Redesigning a minibinder against a FaeA-like protein

The site on this FaeA-like family protein from Enterobacterales posed a mixed chemical problem. Its helical face set aromatic and aliphatic side chains among charged ones, next to a loop with exposed backbone. A 78-residue minibinder had to cover the greasy parts while finding partners for the polar groups. All structures and outcomes here were predicted by computation, and none came from an assay.

Target sequence: MENRKNSTQPSQTDQVFNVISKLCTVQEMQMAPPPESWPSTRDVAEQCDFTIYKARYLLLKLTDSGLVMVTPSPVKNSLRWYK

Starting binder: NSEEKLSEREERIVEAAVRAYKRLVKRGGSEDEIDTMAYRKLGGNARLIRHFLRRIRNYPGYSEGLKEFLKAIEEDQQ

The two are predicted to dock like this:
Amino acid sequence: MENRKNSTQPSQTDQVFNVISKLCTVQEMQMAPPPESWPSTRDVAEQCDFTIYKARYLLLKLTDSGLVMVTPSPVKNSLRWYK
Amino acid sequence: NSEEKLSEREERIVEAAVRAYKRLVKRGGSEDEIDTMAYRKLGGNARLIRHFLRRIRNYPGYSEGLKEFLKAIEEDQQ
């Protein structure tokens, strides 16, 4: 049993959003760090214990909802994601 | 609703995705770029995805990774 803090299990999409939020160095909404420092799909997948394919899909869903940004092409050999 | 039939609009969507796939493969597109294109062109529609996969499976660049990506979409829609 999850030990103590969740009375309701978060959806997988919520889990991904929470992880991307944690992995980003939070800047106030005026500035994002350079894209080469943004989390990769692999970084998110490892934190969520999902396959990279599930993580990629869920990140794309968050992008469609406007909650996550993605680089238009790979940076340092991977798409990069930011809150 | 028959999962094997596509409307004319759906047919155009799948064909556009096939053309985009072939262009990405020719220019050396990454797995990230191909999966993103497929997601954006086909949405989360498993029927369109199945038709797309059937059409590209004999074209260079077809991969188990793309199948795994599209399987993740199907799992989410259950």

In the starting model, the binder's second and fourth helices lay across target Tyr53, Arg56, Tyr57 and Leu60. The second also reached target Pro74 and Leu79 in the loop. Each mutant was built on the running best and compared with it, and every swap refers to the binder.

Mutant 1. E31P, D32N and Y39H together underperformed the starting design in silico by a wide margin. In the second helix, Glu31 had hydrogen-bonded to target Tyr53, Asp32 had formed a salt bridge with target Arg56, and Tyr39 had hydrogen-bonded to target Asp64. No reliable pose emerged for the mutant. Proline can disturb a helix, asparagine lacks the charge and histidine offers a smaller ring, so any of them could have contributed.

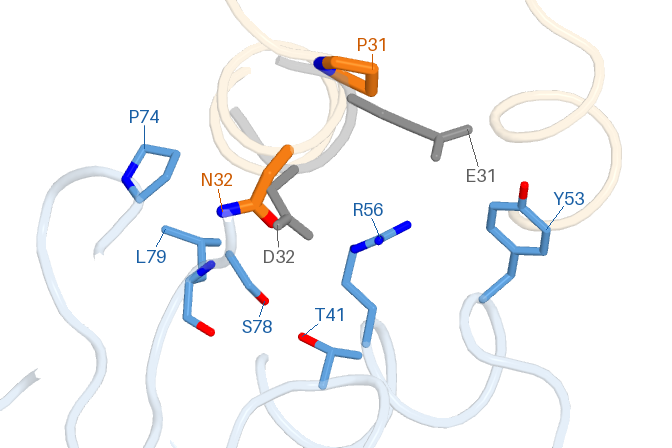
D32N and E31P overlaid on the earlier pose near target Tyr53, Arg56 and Leu79, with old side chains gray, new ones orange and target residues blue. Each close-up shows one of several predicted models, with close polar atoms joined by dashes; only those that persist from model to model count as bonds in the text.

Mutant 2. Combining D35Y, A72Y and I73M underperformed badly in silico. Asp35 had paired with target Arg56, while Ala72 and Ile73 in the fourth helix had rested against target Lys54 and Tyr57, respectively. The mutant could not be placed with confidence. Two new rings may have crowded the interface, though the swaps could not be judged separately here.

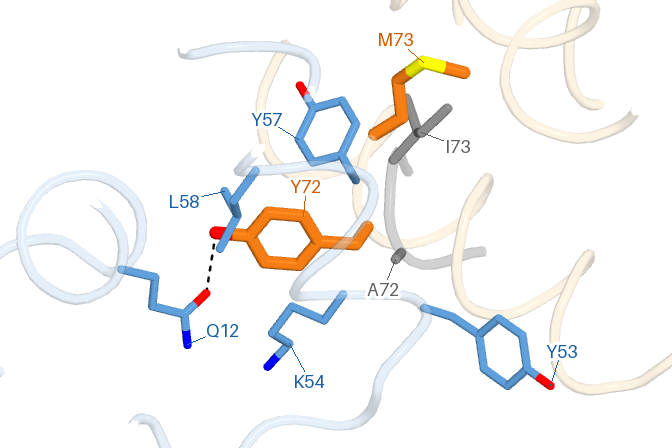
A72Y and I73M beside target Tyr53, Lys54 and Tyr57.

Mutant 3. R40L alone underperformed heavily in silico. Arg40, in the second helix, had only grazed target Leu60, Thr63, Asp64 and Val70, and the leucine version had no dependable pose. Such faint contacts did not explain so large a loss.

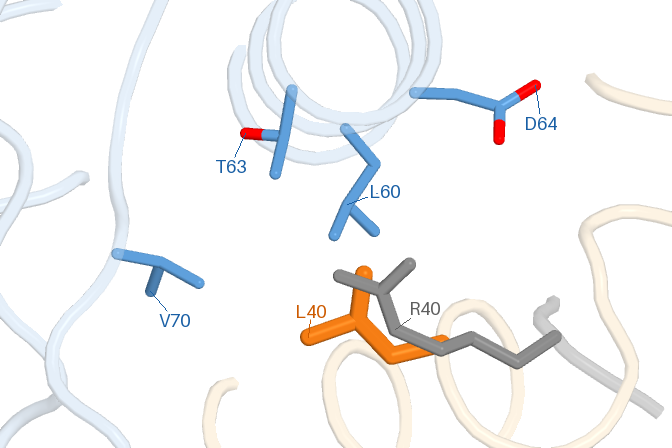
R40L near target Leu60, Thr63, Asp64 and Val70.

Mutant 4. E33A roughly matched the running best in silico and was not kept. Glu33 had leaned against target Pro74, whereas alanine made no lasting contact. That touch on the loop therefore seemed dispensable.

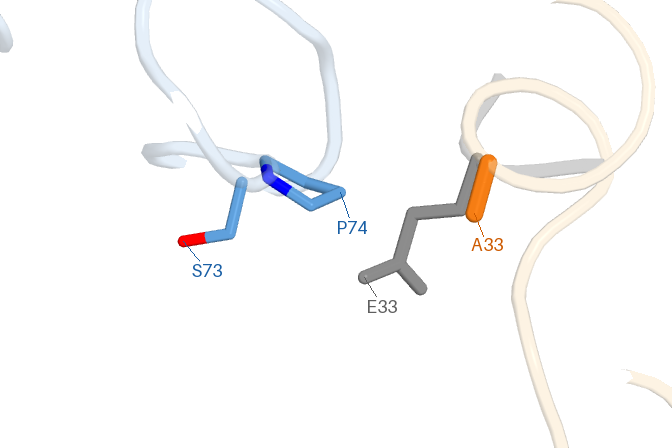
E33A beside target Ser73 and Pro74.

Mutant 5. I13R outperformed the starting design in silico and became the running best. Neither isoleucine nor arginine at this first-helix position held a contact with the target, so the interface offered no explanation for the gain.

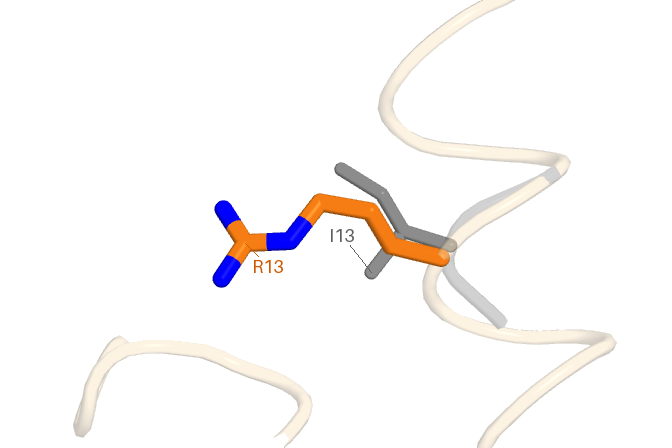
I13R, with no target residue close enough to draw.

Mutant 6. With F69K, the binder underperformed severely in silico. From the fourth helix, Phe69 had nestled among target Tyr53, Arg56, Tyr57 and Leu60. The lysine mutant had no trustworthy pose, plausibly because it removed a ring from this largely nonpolar patch and brought positive charge close to the target's arginine.

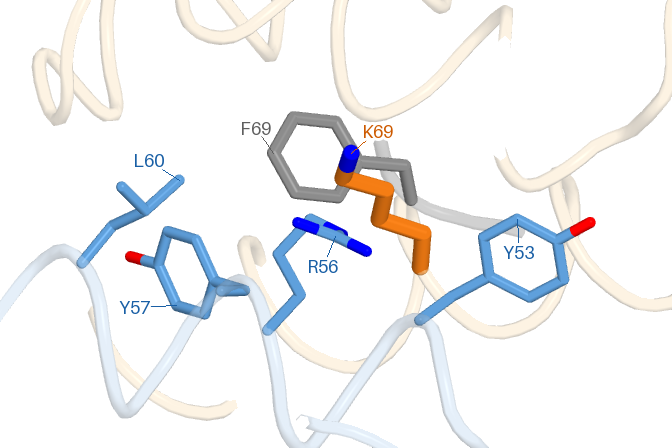
F69K among target Tyr53, Arg56, Tyr57 and Leu60.

Mutant 7. E31D underperformed the running best by a long way in silico. Glu31 had lain against target Tyr53 and hydrogen-bonded to it, but with aspartate the pose became uncertain. The charge was unchanged, which pointed to side-chain length or to aspartate's poorer fit in a helix.

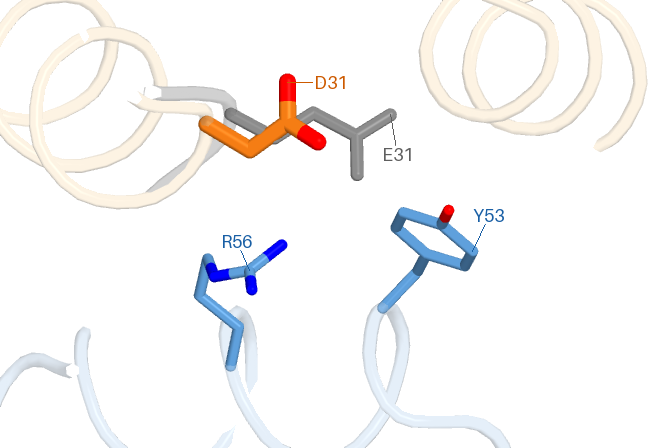
E31D overlaid on the earlier pose, near target Tyr53 and Arg56.

Mutant 8. Taken by itself, D35Y greatly underperformed in silico. It removed the carboxylate that had paired with target Arg56, and no convincing pose remained. A bulky ring probably suited this spot poorly, and this swap alone could have accounted for the result of mutant 2.

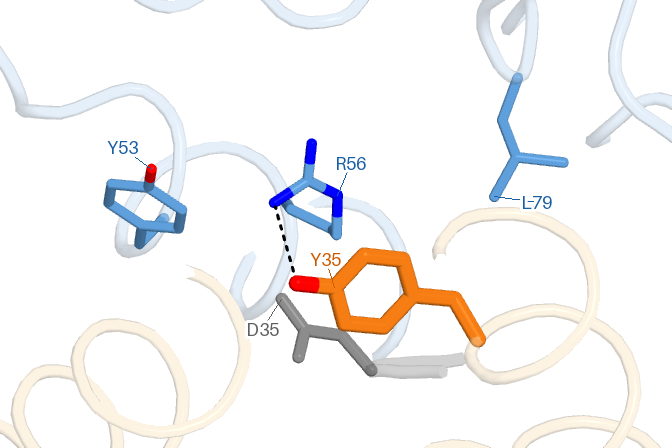
D35Y near target Tyr53, Arg56 and Leu79.

Mutant 9. The combination of E31R, Y39R and E68S underperformed sharply in silico. Glu31 and the fourth helix's Glu68 had both touched target Tyr53, and Tyr39 had covered target Tyr57 and Leu60 while bonding to Asp64. The mutant's placement was unreliable. Losing two acids and adding two arginines may have been costly against a face already bearing lysine and arginine.

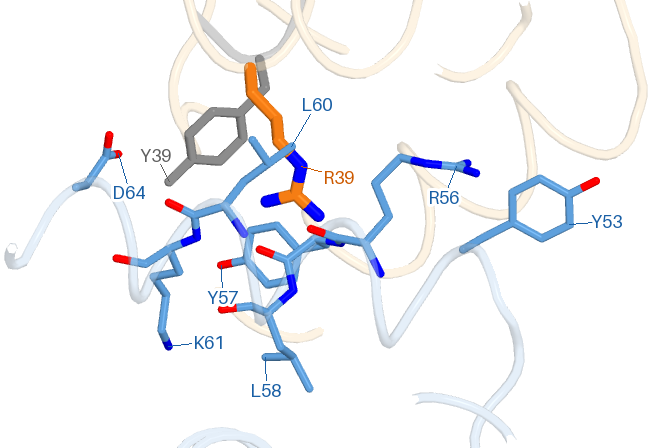
Y39R overlaid on the earlier pose, near target Tyr57, Leu60, Lys61 and Asp64.

Mutant 10. E31L, E33M and E68D jointly underperformed by a large margin in silico. Leu31 lost the hydrogen bond to target Tyr53 and only brushed that ring and Arg56. Met33 reached target Leu79 as well as Pro74, and Asp68 stayed against target Tyr53. Elsewhere the binder picked up some packing, but its Phe69 lost touch with target Arg56. Position 31 was a reasonable suspect given mutant 7, though it was not isolated.

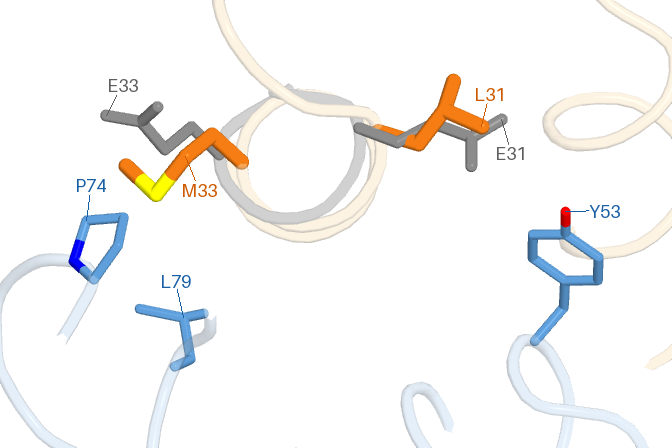
E31L and E33M near target Tyr53, Pro74 and Leu79.

Mutant 11. Together, E4S, D32E and T36V outperformed the running best in silico, and all three were carried forward alongside I13R. Glu32 kept aspartate's salt bridge to target Arg56 and its hydrogen bond to the target's Leu79 backbone. It also lay along the arginine and added hydrogen bonds to target Thr41 and Ser78. Val36, in the second helix, touched target Leu79 as well as the Leu60 that threonine had met. Position 4, in a loop, made no steady contact before or after. A longer acid and a methyl in place of a hydroxyl both plausibly helped, but the credit could not be divided.

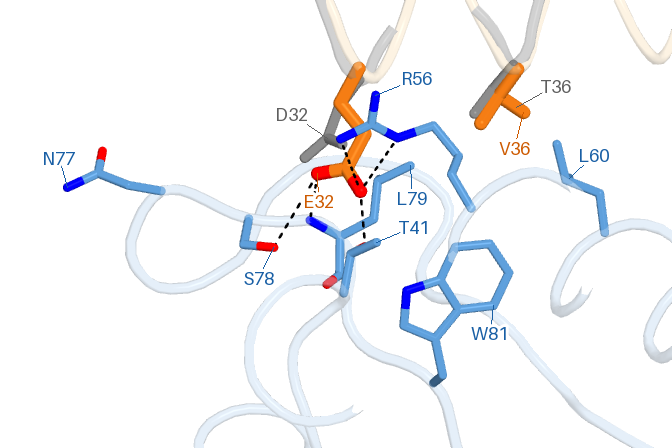
D32E and T36V near target Thr41, Arg56, Leu60, Ser78 and Leu79.

Mutant 12. E8P performed on a par with the running best in silico and was set aside. This first-helix position had no persistent target contact with either residue, and the proline appeared to be tolerated.

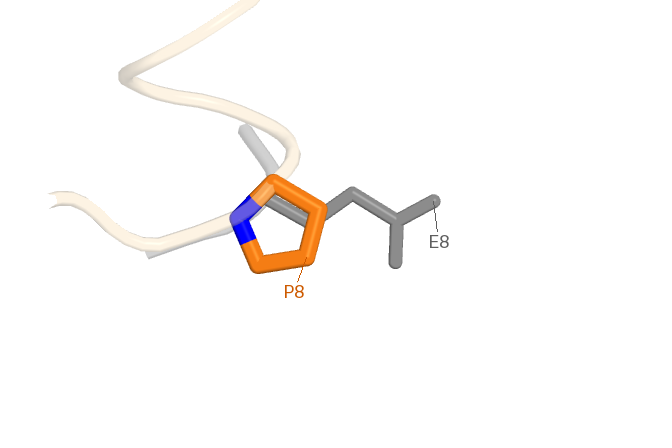
E8P, with no target residue within drawing range.

Mutant 13. A mutant carrying E32D, D35M and V36T strongly underperformed in silico. The two reversions gave up the hydrogen bonds from position 32 to target Thr41 and Ser78, and the contact from position 36 to target Leu79. Met35 lay against target Tyr53 and Arg56 but could not form a salt bridge. Binder Glu31 and Phe69 also stopped packing against target Tyr53. The result fitted the reading of mutant 11, although methionine may have shared the blame.

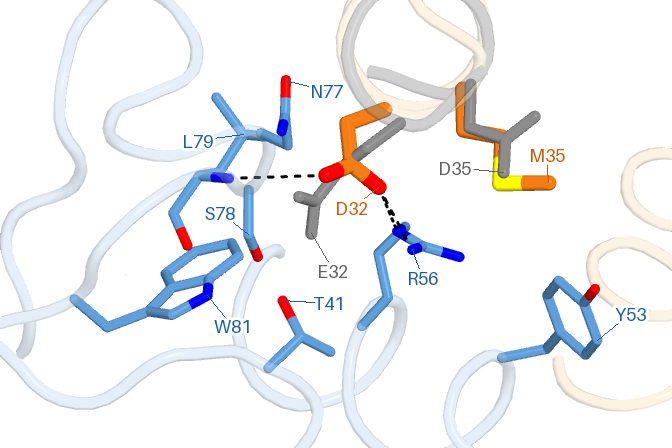
E32D and D35M near target Thr41, Tyr53, Arg56, Ser78 and Leu79.

Mutant 14. E68D made little difference in silico and was not adopted. Aspartate touched target Tyr53 as glutamate had, which suggested that this swap was not the main trouble in mutant 10.

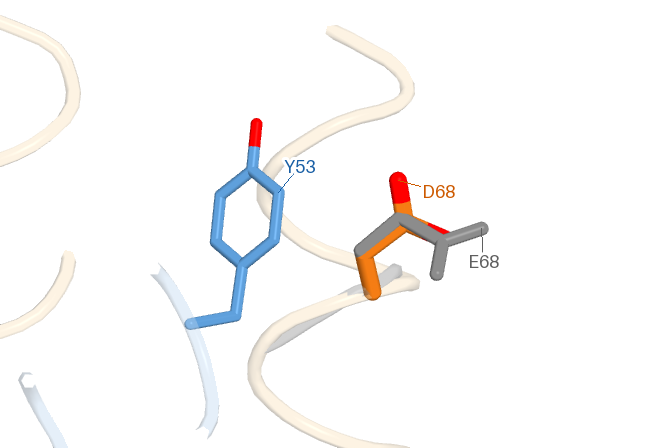
E68D beside target Tyr53.

Mutant 15. E68W came out about level in silico, so Glu68 stayed. Tryptophan also rested on target Tyr53. Since a small acid and a large ring served equally well, the position seemed permissive.

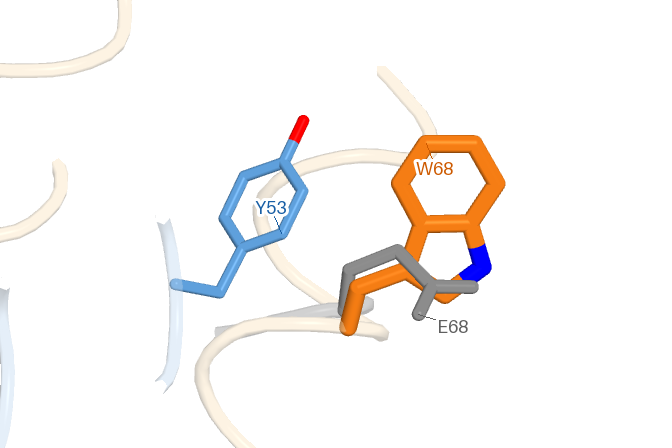
E68W beside target Tyr53.

Mutant 16. E32Q, V36D and Y39L, made together, underperformed drastically in silico. Glu32 had paired with target Arg56, Val36 had touched target Leu60 and Leu79, and Tyr39 had bonded to target Asp64. No credible pose was obtained. The swaps neutralized an acid, put a charge at a leucine-facing position and removed a phenol ring, each a possible cause.

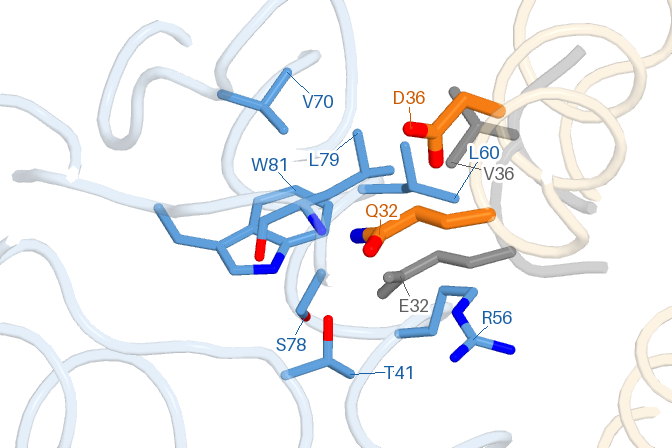
E32Q and V36D overlaid on the earlier pose, near target Thr41, Arg56, Leu60 and Leu79.

Mutant 17. The set E10D, D35Q and K67E roughly tied the running best in silico and was not retained. Positions 10 and 67, in the first and fourth helices, had no steady target contact either way. Gln35 replaced the salt bridge to target Arg56 with a hydrogen bond and touched target Tyr53, while binder Val36 gained contact with that arginine. Position 35 thus appeared to need a polar partner for Arg56 more than a charge. Binder Glu31 lost its contacts with target Tyr53 at no evident net cost, so those contacts alone did not explain mutant 7.

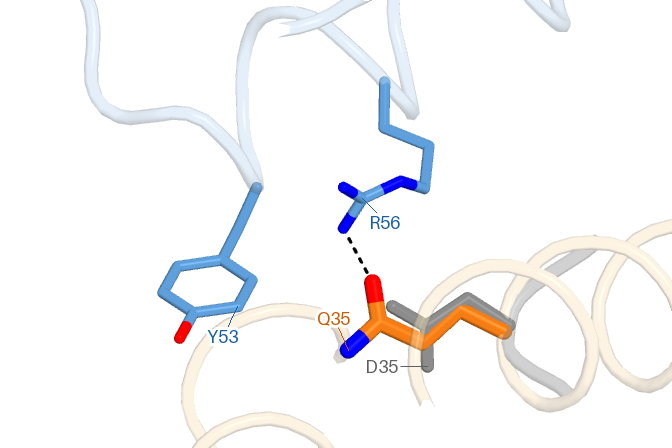
D35Q beside target Tyr53 and Arg56.

Mutant 18. E31F with E68L and F69Q underperformed in silico. Phe31 had no lasting target contact, whereas Leu68 still met target Tyr53. Gln69 hydrogen-bonded to target Arg56 but lost phenylalanine's packing across target Tyr53, Arg56, Tyr57 and Leu60. Because position 68 had been tolerant, the swaps at 31 and 69 were the likelier causes.

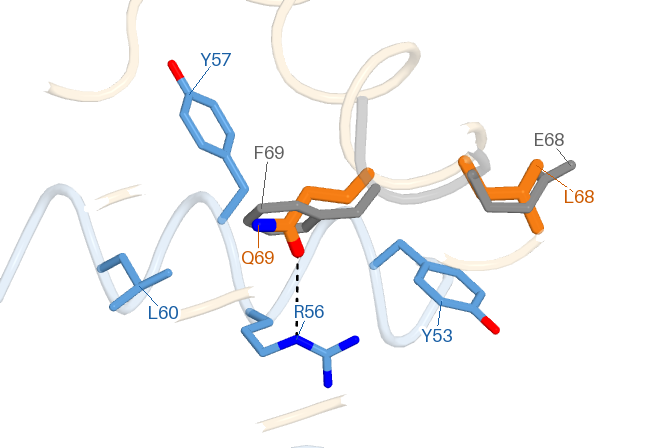
F69Q and E68L near target Tyr53, Arg56, Tyr57 and Leu60.

Mutant 19. E32K, Y39F and I73V in combination underperformed by a wide margin in silico. Lys32 lost glutamate's salt bridge and hydrogen bonds, bonding instead to the backbone of target Asn77 while lying against target Arg56 and the loop. Phe39 kept the ring contacts and touched target Lys61, but had no hydroxyl for target Asp64. Val73 still met target Tyr57. Binder Glu31 and Phe69 lost their packing with target Tyr53, as did Val36 with target Leu79. Reversing the charge beside the target's arginine was a likely cause, though it was not tested alone.

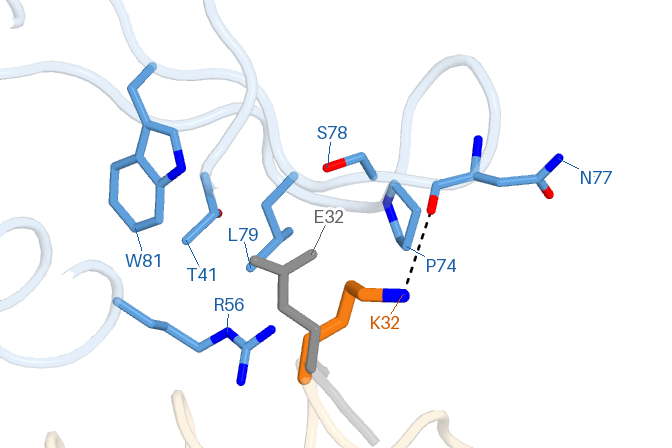
E32K near target Thr41, Arg56, Asn77, Ser78 and Leu79.

The overall best was mutant 11, which carried E4S, I13R, D32E and T36V. It far outperformed the starting design in silico, and its interface was predicted with confidence.

Final binder: NSESKLSEREERRVEAAVRAYKRLVKRGGSEEEIDVMAYRKLGGNARLIRHFLRRIRNYPGYSEGLKEFLKAIEEDQQ

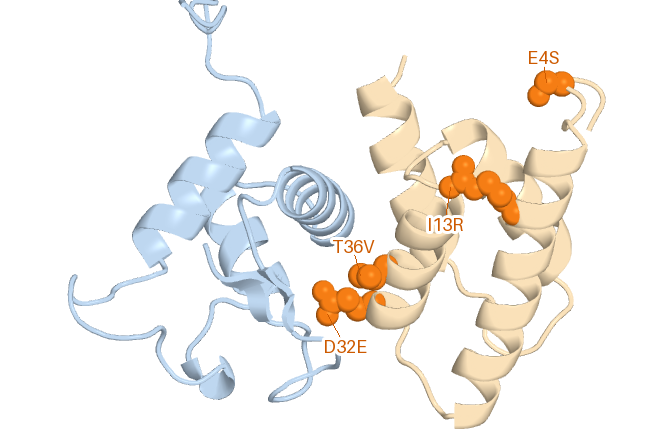
The final complex, with the target pale blue, the binder pale orange and side chains that differ from the start as orange spheres.

For this target, the predictions favored a nonpolar center with well-placed polar partners around it. On the binder, that meant Phe69 against target Tyr53, Arg56, Tyr57 and Leu60, and Val36 against target Leu60 and Leu79. Glu32 linked target Arg56 to Thr41, Ser78 and the Leu79 backbone, while position 35 suited a polar partner for the arginine, either aspartate or glutamine. Tyr39 supplied a ring for target Tyr57 and Leu60 and a hydroxyl for Asp64, although it was never changed alone. Binder Asp76, bonded to target Tyr57 and Lys61, went untested.

The predictions also favored keeping binder Glu31, Arg40 and Arg13, for reasons the contacts did not settle, and left latitude at positions 33 and 68. They argued against lysine at 69, tyrosine at 35, aspartate at 31 and leucine at 40. Less certainly, from combined swaps, they disfavored removing the negative charge at 32 or placing a polar side chain at 36.